# Nanobody recognition of a PemK/MazF family toxin from Clostridium perfringens

The site studied here, on a type II toxin-antitoxin system toxin of the PemK/MazF family, poses a mixed chemical problem. Greasy side chains (Leu16, Pro33, Leu72, Phe100) sit among positive ones (Lys31, Lys70, Arg98, Lys99), and beside them a loop from Gly75 to Tyr78 offers backbone groups that can hydrogen-bond. A binder has to cover the grease, live with the charge and satisfy the loop, all at once.

Target sequence: MARKIDTRFKRGDVLLIDLGQEVKGSEQKGKRPCVVISNNRGNGFSPVLTVLSITSQQKAAIPTHVEIEKSLENGLTYDKSLVLAEQVRTISKERVIRKFGTLSEDDMQKVDKAIMKSLFN

The binder was a nanobody, a single antibody domain that makes most of its contacts through three loops, CDR1, CDR2 and CDR3. Numbering runs sequentially along each chain, not by an antibody scheme.

Starting nanobody: QVQLAETGGGLVQPGGARTLSCAASESIDSFNAMGWYRQAPGKPRELVAEIVRSGDTNYGDSLKGRFTISRDNAANTVNLQMNNLAPEDTALYYCNALQVGPGGVVNYWGQGTQVTVSS

Here is the predicted structure of the unmutated complex.
Amino acid sequence: MARKIDTRFKRGDVLLIDLGQEVKGSEQKGKRPCVVISNNRGNGFSPVLTVLSITSQQKAAIPTHVEIEKSLENGLTYDKSLVLAEQVRTISKERVIRKFGTLSEDDMQKVDKAIMKSLFN
Amino acid sequence: QVQLAETGGGLVQPGGARTLSCAASESIDSFNAMGWYRQAPGKPRELVAEIVRSGDTNYGDSLKGRFTISRDNAANTVNLQMNNLAPEDTALYYCNALQVGPGGVVNYWGQGTQVTVSS
Repeated sequence: MARKIDTRFKRGDVLLIDLGQEVKGSEQKGKRPCVVISNNRGNGFSPVLTVLSITSQQKAAIPTHVEIEKSLENGLTYDKSLVLAEQVRTISKERVIRKFGTLSEDDMQKVDKAIMKSLFN
Repeated sequence: QVQLAETGGGLVQPGGARTLSCAASESIDSFNAMGWYRQAPGKPRELVAEIVRSGDTNYGDSLKGRFTISRDNAANTVNLQMNNLAPEDTALYYCNALQVGPGGVVNYWGQGTQVTVSS
């Protein structure tokens, strides 16, 4: 049987995702914008995505928080939002509600650096 | 407090056309998505069309091709062009706006405008 490549989701896409209600502590919950960080080979074939949460809440300036300005291309509406590189989640594609847009290459480079700081020494 | 106001409803003959308009009390650029839903008597509310801030659109399964959603930033409205209307399109049509804020997702709804296609 031929396996179809799923082209809906690419690295850098900003998605509204239902993270669910059963979370603990400082974990993000509910319906939140997230950015896809899994690579496009996996995005095409896997039933899951790896994402980082995005928040418009004001938070401490630390190396794992990436400031993103709104644009038509990314679909965010707050002047400034934070990508939380420490809030890595693997989620089913079934949890995706809507695609808002895509982060710029420049912003994704900042996200890549924050992931390195969050997950590596 | 966001308010949405629908206009353009009314009685229409089968095969006819209608444009619904939704005016918002704040800039439509402040919403992540806006759209139209409808509810016929005894049926659940269903998606008709939506448009996200980036300009991408999504339509209900059986409605694409007859209905077109567009954004008019100058008028600060989101419009639904409905063509070739049939009695099954009779419903209360609601404008919806979705906004992601610090506390989560908020959905705003208009009061609805009735579209009635004569049988």

Every structure and every outcome below was computed; they describe how good an interface is predicted to be, and no experiment stands behind them. Whether any of these designs really binds is unknown. Each round put two edits into the running best, and the pair was kept only if the result scored above it.

## The starting interface

In the starting model, CDR1 placed Asn32 against target Phe100, its side chain hydrogen-bonded to the backbone of Gly75, while Ala33 touched Arg98. In CDR2, Glu50 formed a salt bridge with Arg98, and Arg53 lay on Leu72 although target Lys70, also positive, was close by. In CDR3, Leu98, Val100 and Val105 covered Leu16, Pro33, Phe100 and part of Lys31.

## CDR3 and the Arg98 strand

Round 1 tested L98K and G101D, and the pair scored far below the running best. Leu98 had rested on target Leu16 and Phe100, and Gly101 had lightly touched Arg32, Ser56 and Tyr78. The variant had no reliable modelled placement, so its contacts could not be compared. A likely factor was lysine's positive charge, a poor match for a greasy patch with positive neighbors.

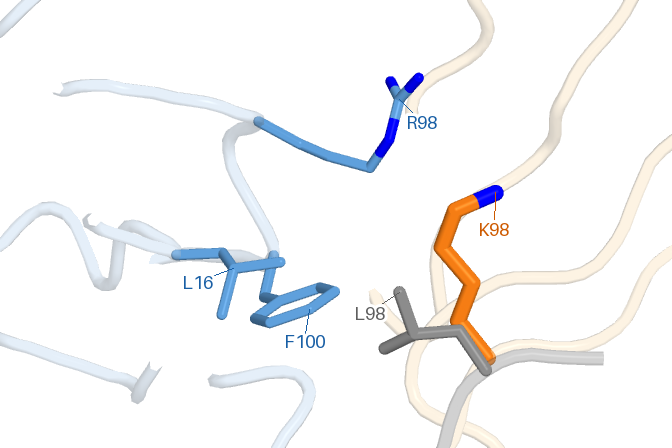
L98K, with target residues Leu16, Arg98 and Phe100; old side chain gray, new one orange, target residues blue. Here and below, any dashes link polar atoms that lie close in one sampled model; the text follows the consensus of the predictions, so the two can differ.

Round 2 tested A33I and P102Q, which came out far ahead in the prediction, and both were carried forward. Ile33 kept the contact with target Arg98 and added Phe100. Pro102 had touched Tyr78 and used its backbone to bond to Gln57; Gln102 still touched Tyr78, but now bonded to Ser56 and, through its backbone, to Tyr78. The larger greasy side chain at 33 and the polar one at 102 both plausibly helped, but the round cannot divide the credit.

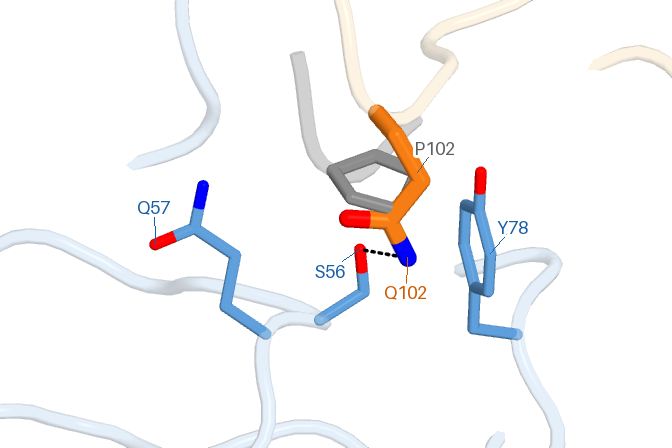
P102Q, with target residues Ser56, Gln57 and Tyr78.

Round 3 tested V52M and G101Y, and the variant was predicted to bind more weakly. Both new side chains made only the light contacts of the old ones: residue 52 with target Lys99 and Phe100, residue 101 with Tyr78. Elsewhere, Arg53 lost its bond to the backbone of Ser71, and Gln102 moved from Tyr78 to Gln57. Perhaps the added bulk disturbed its neighbors without earning new contact.

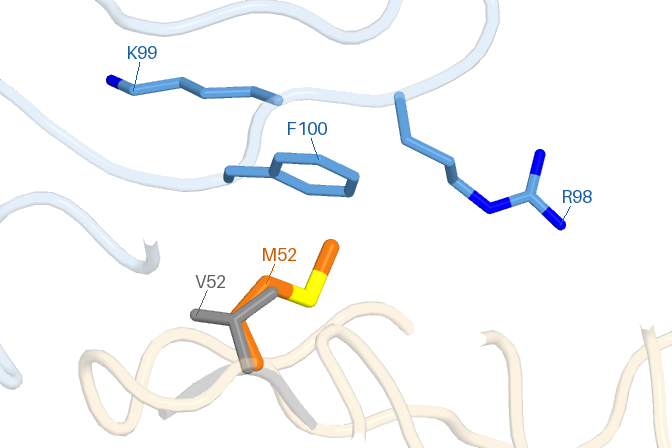
V52M, with target residues Arg98, Lys99 and Phe100.

Round 4 tested L98Y and G101Y, and the result fell far below the running best. Tyr98 stayed on target Leu16 but lost Phe100, while Tyr101 only grazed Lys31 and Tyr78. Val105 came away from Leu16, and Gln102 lost both its contacts with Tyr78. Val100 did gain Leu16. Tyrosine is bulkier and more polar than leucine, which may have suited this greasy patch less well.

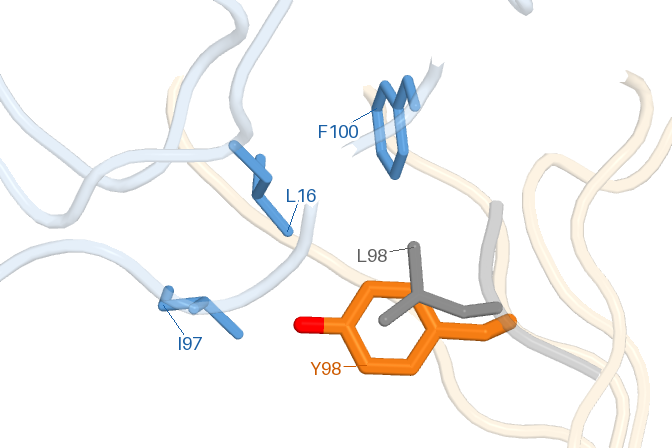
L98Y, with target residues Leu16, Ile97 and Phe100.

## CDR1 and CDR2 beside the Gly75 loop

Round 5 tested N32L and S54T, and the pair scored far below the running best. Asn32 had bonded to the backbone of target Gly75 and rested on Phe100; Ser54 had paired backbone to backbone with Leu72. No dependable placement emerged for the variant. Leucine put a nonpolar side chain where a polar one had faced the loop, a possible cause, though S54T may have contributed.

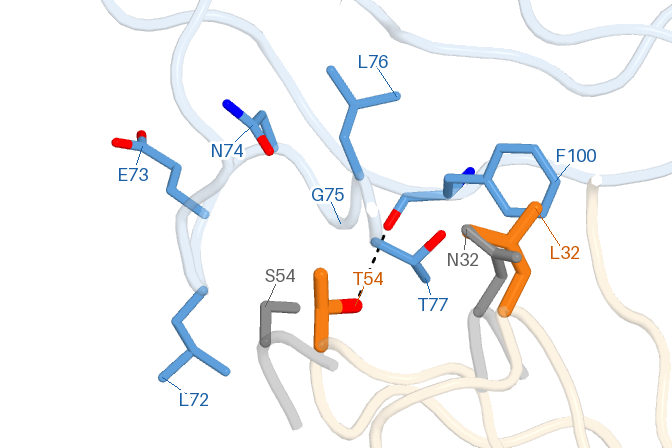
N32L and S54T, with target residues Leu72, Glu73, Asn74, Gly75, Leu76, Thr77 and Phe100.

Round 6 tested N32H and R53Y, which came out far behind in the prediction. His32 kept target Phe100 and exchanged its Gly75 bond for contact and a hydrogen bond with Thr77. Tyr53 spread over Leu72, Gly75, Leu76 and Thr77, giving up arginine's bonds to the backbones of Ser71 and Leu76. Gln102 lost its contacts with Tyr78. The local contacts looked generous, so they do not explain so large a drop; two bulky rings may have crowded the loop.

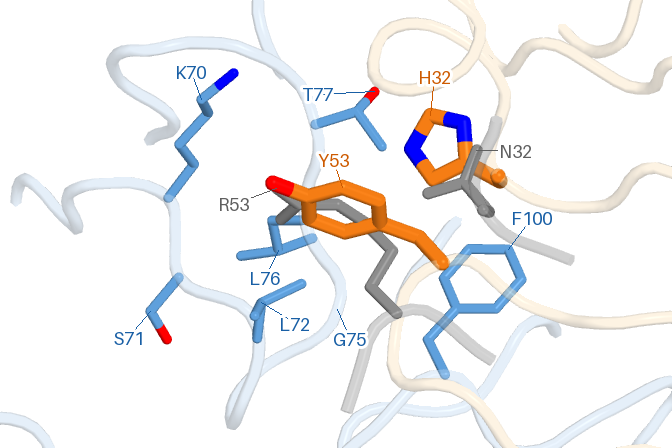
R53Y and N32H, with target residues Lys70, Ser71, Leu72, Gly75, Leu76, Thr77 and Phe100.

Round 7 tested S30G and N32S, and the variant scored level with the running best, which therefore stayed as it was. Gly30 grazed target Thr77 just as Ser30 had. Ser32 lost the bond to Gly75 but stayed on Phe100. Binder Asp29 gained a salt bridge with Lys70, while Glu50 lost its packing against Arg98. The new charge pairing may have offset what was lost.

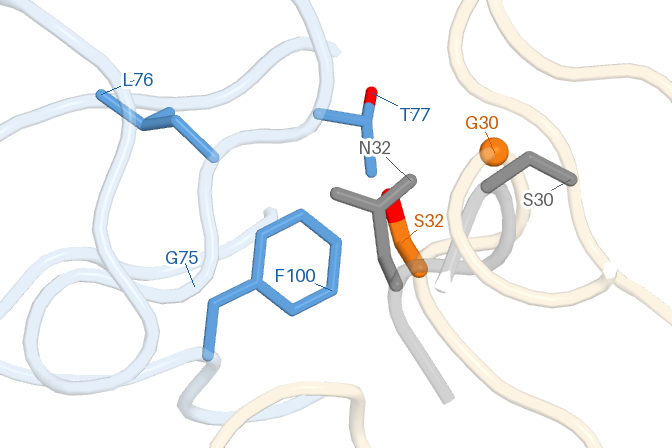
N32S and S30G, with target residues Gly75, Leu76, Thr77 and Phe100.

Round 8 tested N32G and I33V, and the pair was predicted to bind far more weakly. Asn32 had served target Gly75 and Phe100, and Ile33 had covered Arg98 and Phe100. The model settled on no trustworthy arrangement for the replacements. Both edits removed side-chain bulk, which could have thinned the contact here, but the round cannot say which mattered more.

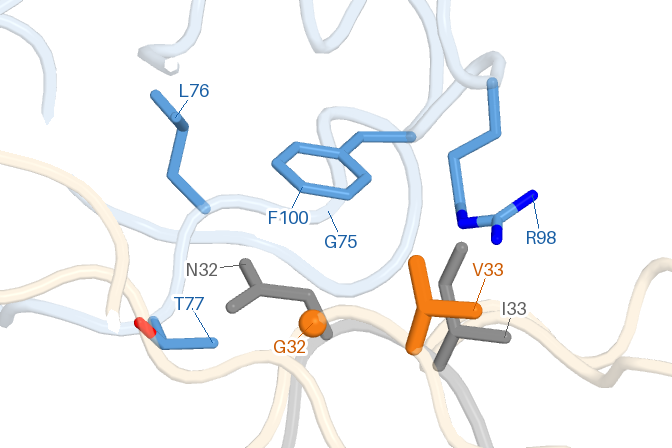
N32G and I33V, with target residues Gly75, Leu76, Thr77, Arg98 and Phe100.

## The Leu16 and Phe100 patch

Round 9 tested L98I and V105I, and the variant scored below the running best. Ile98 held no lasting contact with the target, where Leu98 had covered Leu16 and Phe100. Ile105 kept valine's contacts with Leu16 and Lys31. Gln102 also lost Tyr78. Leucine and isoleucine are equally greasy, so side-chain shape, rather than polarity, may explain the loss at 98.

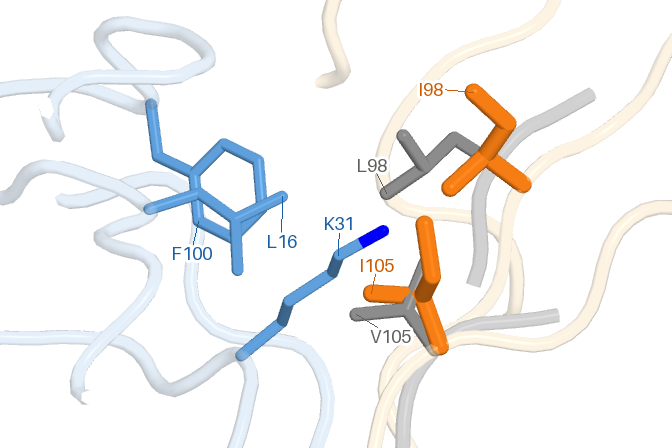
V105I and L98I, with target residues Leu16, Lys31 and Phe100.

Round 10 tested F31Y and V100I, which came out behind in the prediction. Residue 31 only brushed target Thr77 before and after. Val100 had covered Pro33 and Phe100; Ile100 kept Phe100 but exchanged Pro33 for Leu16. The count of greasy neighbors was unchanged, so the contacts give no clear reason; isoleucine's extra size may have fitted less well.

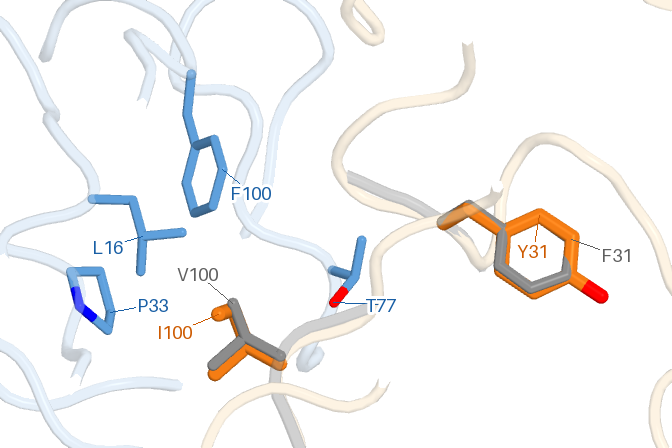
V100I and F31Y, with target residues Leu16, Pro33, Thr77 and Phe100.

## CDR2 from Leu72 to Lys99

Round 11 tested N32E and S54Y, and the pair landed far below the running best. The edits replaced the Asn32 that bonded to the backbone of target Gly75 and the Ser54 whose backbone paired with that of Leu72. Again the variant had no placement worth interpreting. Glutamate added a negative charge and tyrosine a great deal of bulk, and either could have been unwelcome.

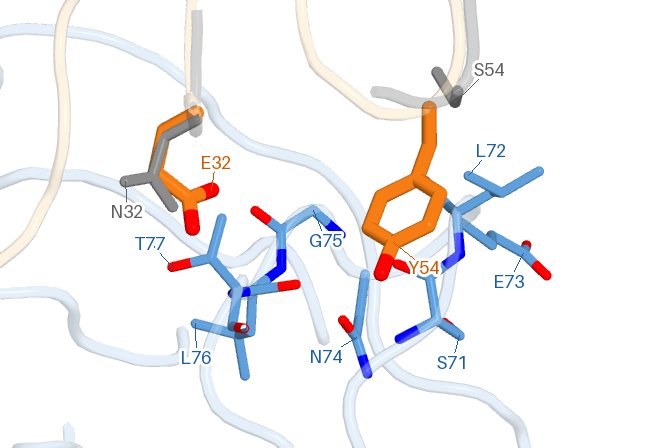
N32E and S54Y, the variant laid onto the earlier design's pose, with target residues Ser71, Leu72, Glu73, Asn74, Gly75, Leu76 and Thr77.

Round 12 tested V52A and D56I, and the variant scored above the running best, so both edits were carried forward. Ala52 rested on target Phe100, which Val52 had only grazed. Ile56 lay against Lys99, where Asp56 had made no lasting contact. Ser54 gained Glu73 and a bond to the backbone of Phe100, although Gln102 no longer lay on Tyr78. Isoleucine can cover the greasy stretch of a lysine side chain, a plausible part of the gain; the share due to Ala52 is unknown.

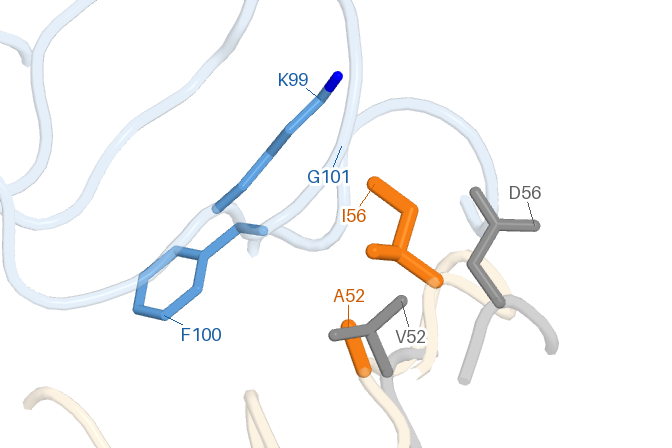
V52A and D56I, with target residues Lys99, Phe100 and Gly101.

Round 13 tested I56T and V100Y, and the pair was predicted to bind more weakly. Thr56 only skimmed target Lys99. Tyr100 kept Pro33 and Phe100 and added contact and a hydrogen bond with Arg32, yet these extras did not lift the score. Arg53 also came away from Leu72. Threonine is smaller and more polar than isoleucine, so lost greasy cover at 56 may have contributed.

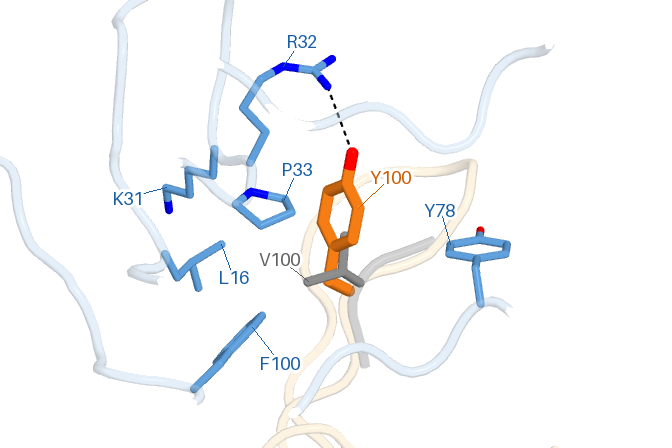
V100Y, with target residues Leu16, Lys31, Arg32, Pro33, Tyr78 and Phe100.

## CDR3 at Lys31 and CDR1 at Gly75

Round 14 tested Q102Y and V105N, which came out far behind in the prediction. Tyr102 spread over target Ser56, Gln57 and Tyr78 but lost the backbone bond to Tyr78. Asn105 bonded to the backbone of Lys31 yet gave up Leu16, and Leu98 left Leu16 too. Polar asparagine is a poor partner for a leucine, which may account for some of the drop.

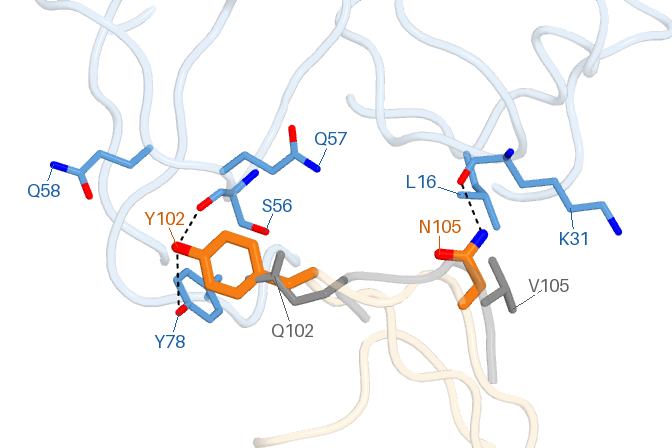
Q102Y and V105N, with target residues Leu16, Lys31, Ser56, Gln57, Gln58 and Tyr78.

Round 15 tested S30G and N32G, and the variant scored below the running best. Gly30 changed little, still grazing target Thr77. Gly32 lost the Gly75 bond and kept only faint contact with Gly75, Thr77 and Phe100. Asp29 again gained a salt bridge with Lys70, but Ser54 lost Glu73 and Gln102 its bond to Tyr78. With no side chain at 32, there was probably too little left to hold this corner.

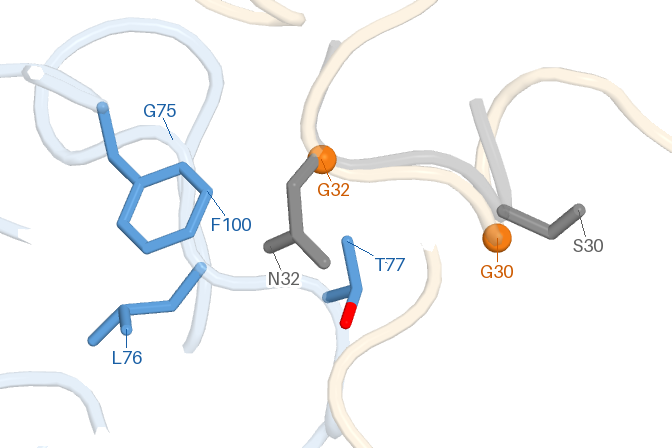
N32G and S30G, with target residues Gly75, Leu76, Thr77 and Phe100.

## Leu72, Arg98 and Lys99

Round 16 tested D29L and R53L, and the pair came out ahead in the prediction; both were carried forward. Leu29 touched target Leu72 and Thr77 as lightly as Asp29 had. Leu53 lay on Leu72 and Gly75, losing arginine's bonds to the backbones of Ser71 and Leu76 but also its closeness to positive Lys70. Greasy contact without like-charge repulsion may have outweighed those bonds, though D29L could share the credit.

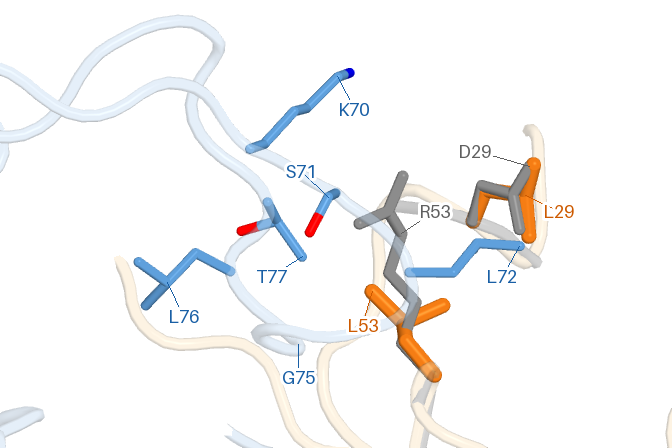
R53L and D29L, with target residues Lys70, Ser71, Leu72, Gly75, Leu76 and Thr77.

Round 17 tested I33A and G101P, and the variant scored far below the running best. Ala33 still touched target Arg98 but no longer reached Phe100. Pro101 grazed Tyr78 as glycine had, and Gln102 gained contacts with Ser56 and Gln57. Alanine's smaller greasy surface is one likely factor; rigid proline in CDR3 may be another.

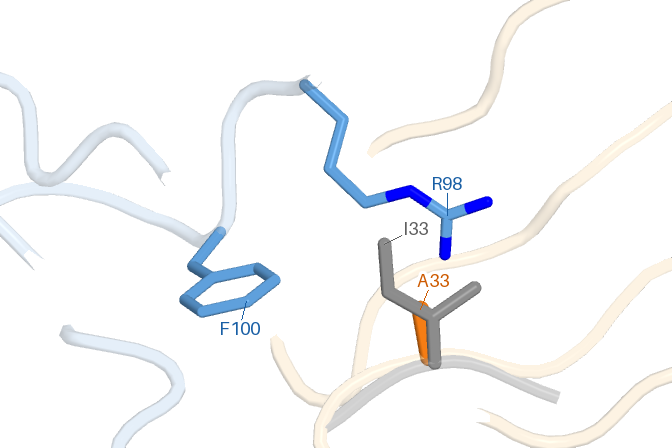
I33A, with target residues Arg98 and Phe100.

Round 18 tested F31H and I56D, and the pair was predicted to bind more weakly. His31 kept the faint touch on target Thr77. Asp56 formed a salt bridge with Lys99 in place of isoleucine's packing, and Leu29 gained Leu72. The charge pairing apparently did not repay the lost greasy cover, unless F31H was to blame.

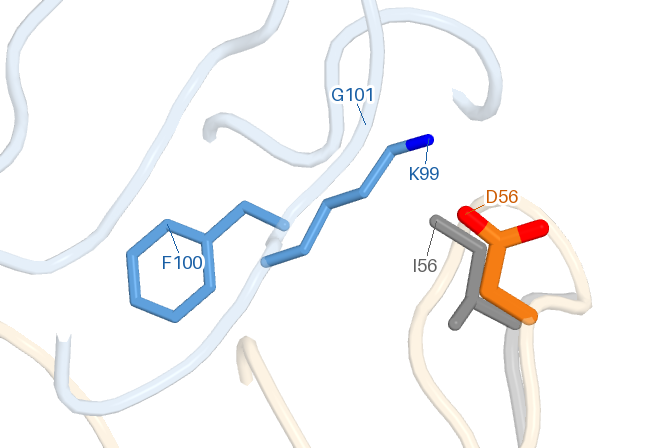
I56D, with target residues Lys99, Phe100 and Gly101.

Round 19 tested S30H and I56E, which scored below the running best. His30 grazed target Thr77 much as serine had. Glu56 both lay against Lys99 and formed a salt bridge with it, so the listed contacts do not explain the decline. A charged side chain may simply have been less at ease here than a greasy one.

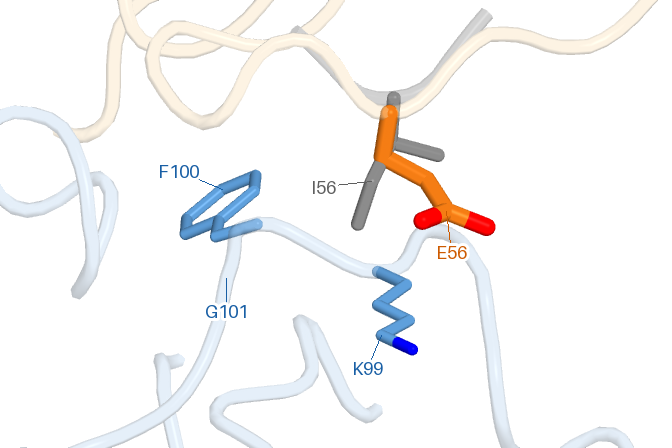
I56E, with target residues Lys99, Phe100 and Gly101.

The overall best was therefore the design from round 16, carrying D29L, A33I, V52A, R53L, D56I and P102Q. It was predicted to bind far more tightly than the start, with an interface modelled with confidence.

Final nanobody: QVQLAETGGGLVQPGGARTLSCAASESILSFNIMGWYRQAPGKPRELVAEIALSGITNYGDSLKGRFTISRDNAANTVNLQMNNLAPEDTALYYCNALQVGQGGVVNYWGQGTQVTVSS

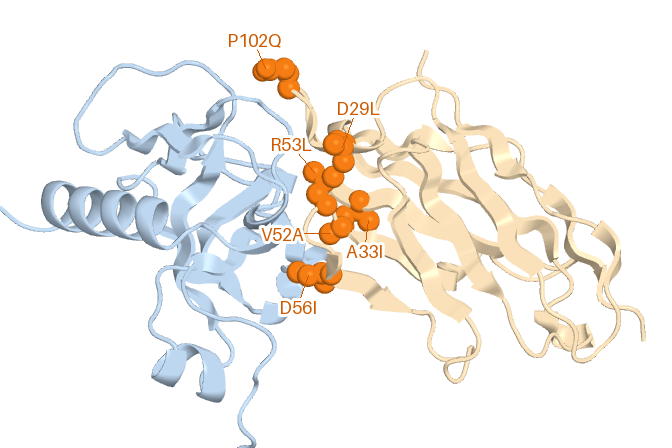
The whole final complex, target pale blue and binder pale orange, with the side chains that differ from the start as orange spheres.

## What this target wants from a binder

The predictions favor a greasy core with a few well-placed polar contacts. In CDR3, Leu98, Val100 and Val105 cover target Leu16, Pro33 and Phe100, and every replacement tried there came out behind, including other greasy side chains. Ile33 belongs to the same core, reaching Arg98 and Phe100; the rounds with valine or alanine there both fell far behind. Glu50 pairs with Arg98 and was never edited, so its importance is inferred from contacts alone.

In CDR2, the favored side chains are small Ala52 by Phe100, Leu53 on Leu72, compact Ser54, and Ile56 along Lys99. An acid at 56 can pair with that lysine, yet neither round with one scored higher. At the loop, a small polar side chain at 32 looks best: asparagine was kept, serine came out level in its round, and leucine, histidine, glutamate and glycine all trailed. Gln102 suits the polar edge around Ser56 and Tyr78, and Gly101 is best left alone.

The things to avoid are positive charge near Lys70 or in the Leu16 patch, bulk beside the Gly75 loop, and trading greasy cover for an extra polar bond. Because edits always came in pairs, these are leanings of the predictions, not proof for any single residue.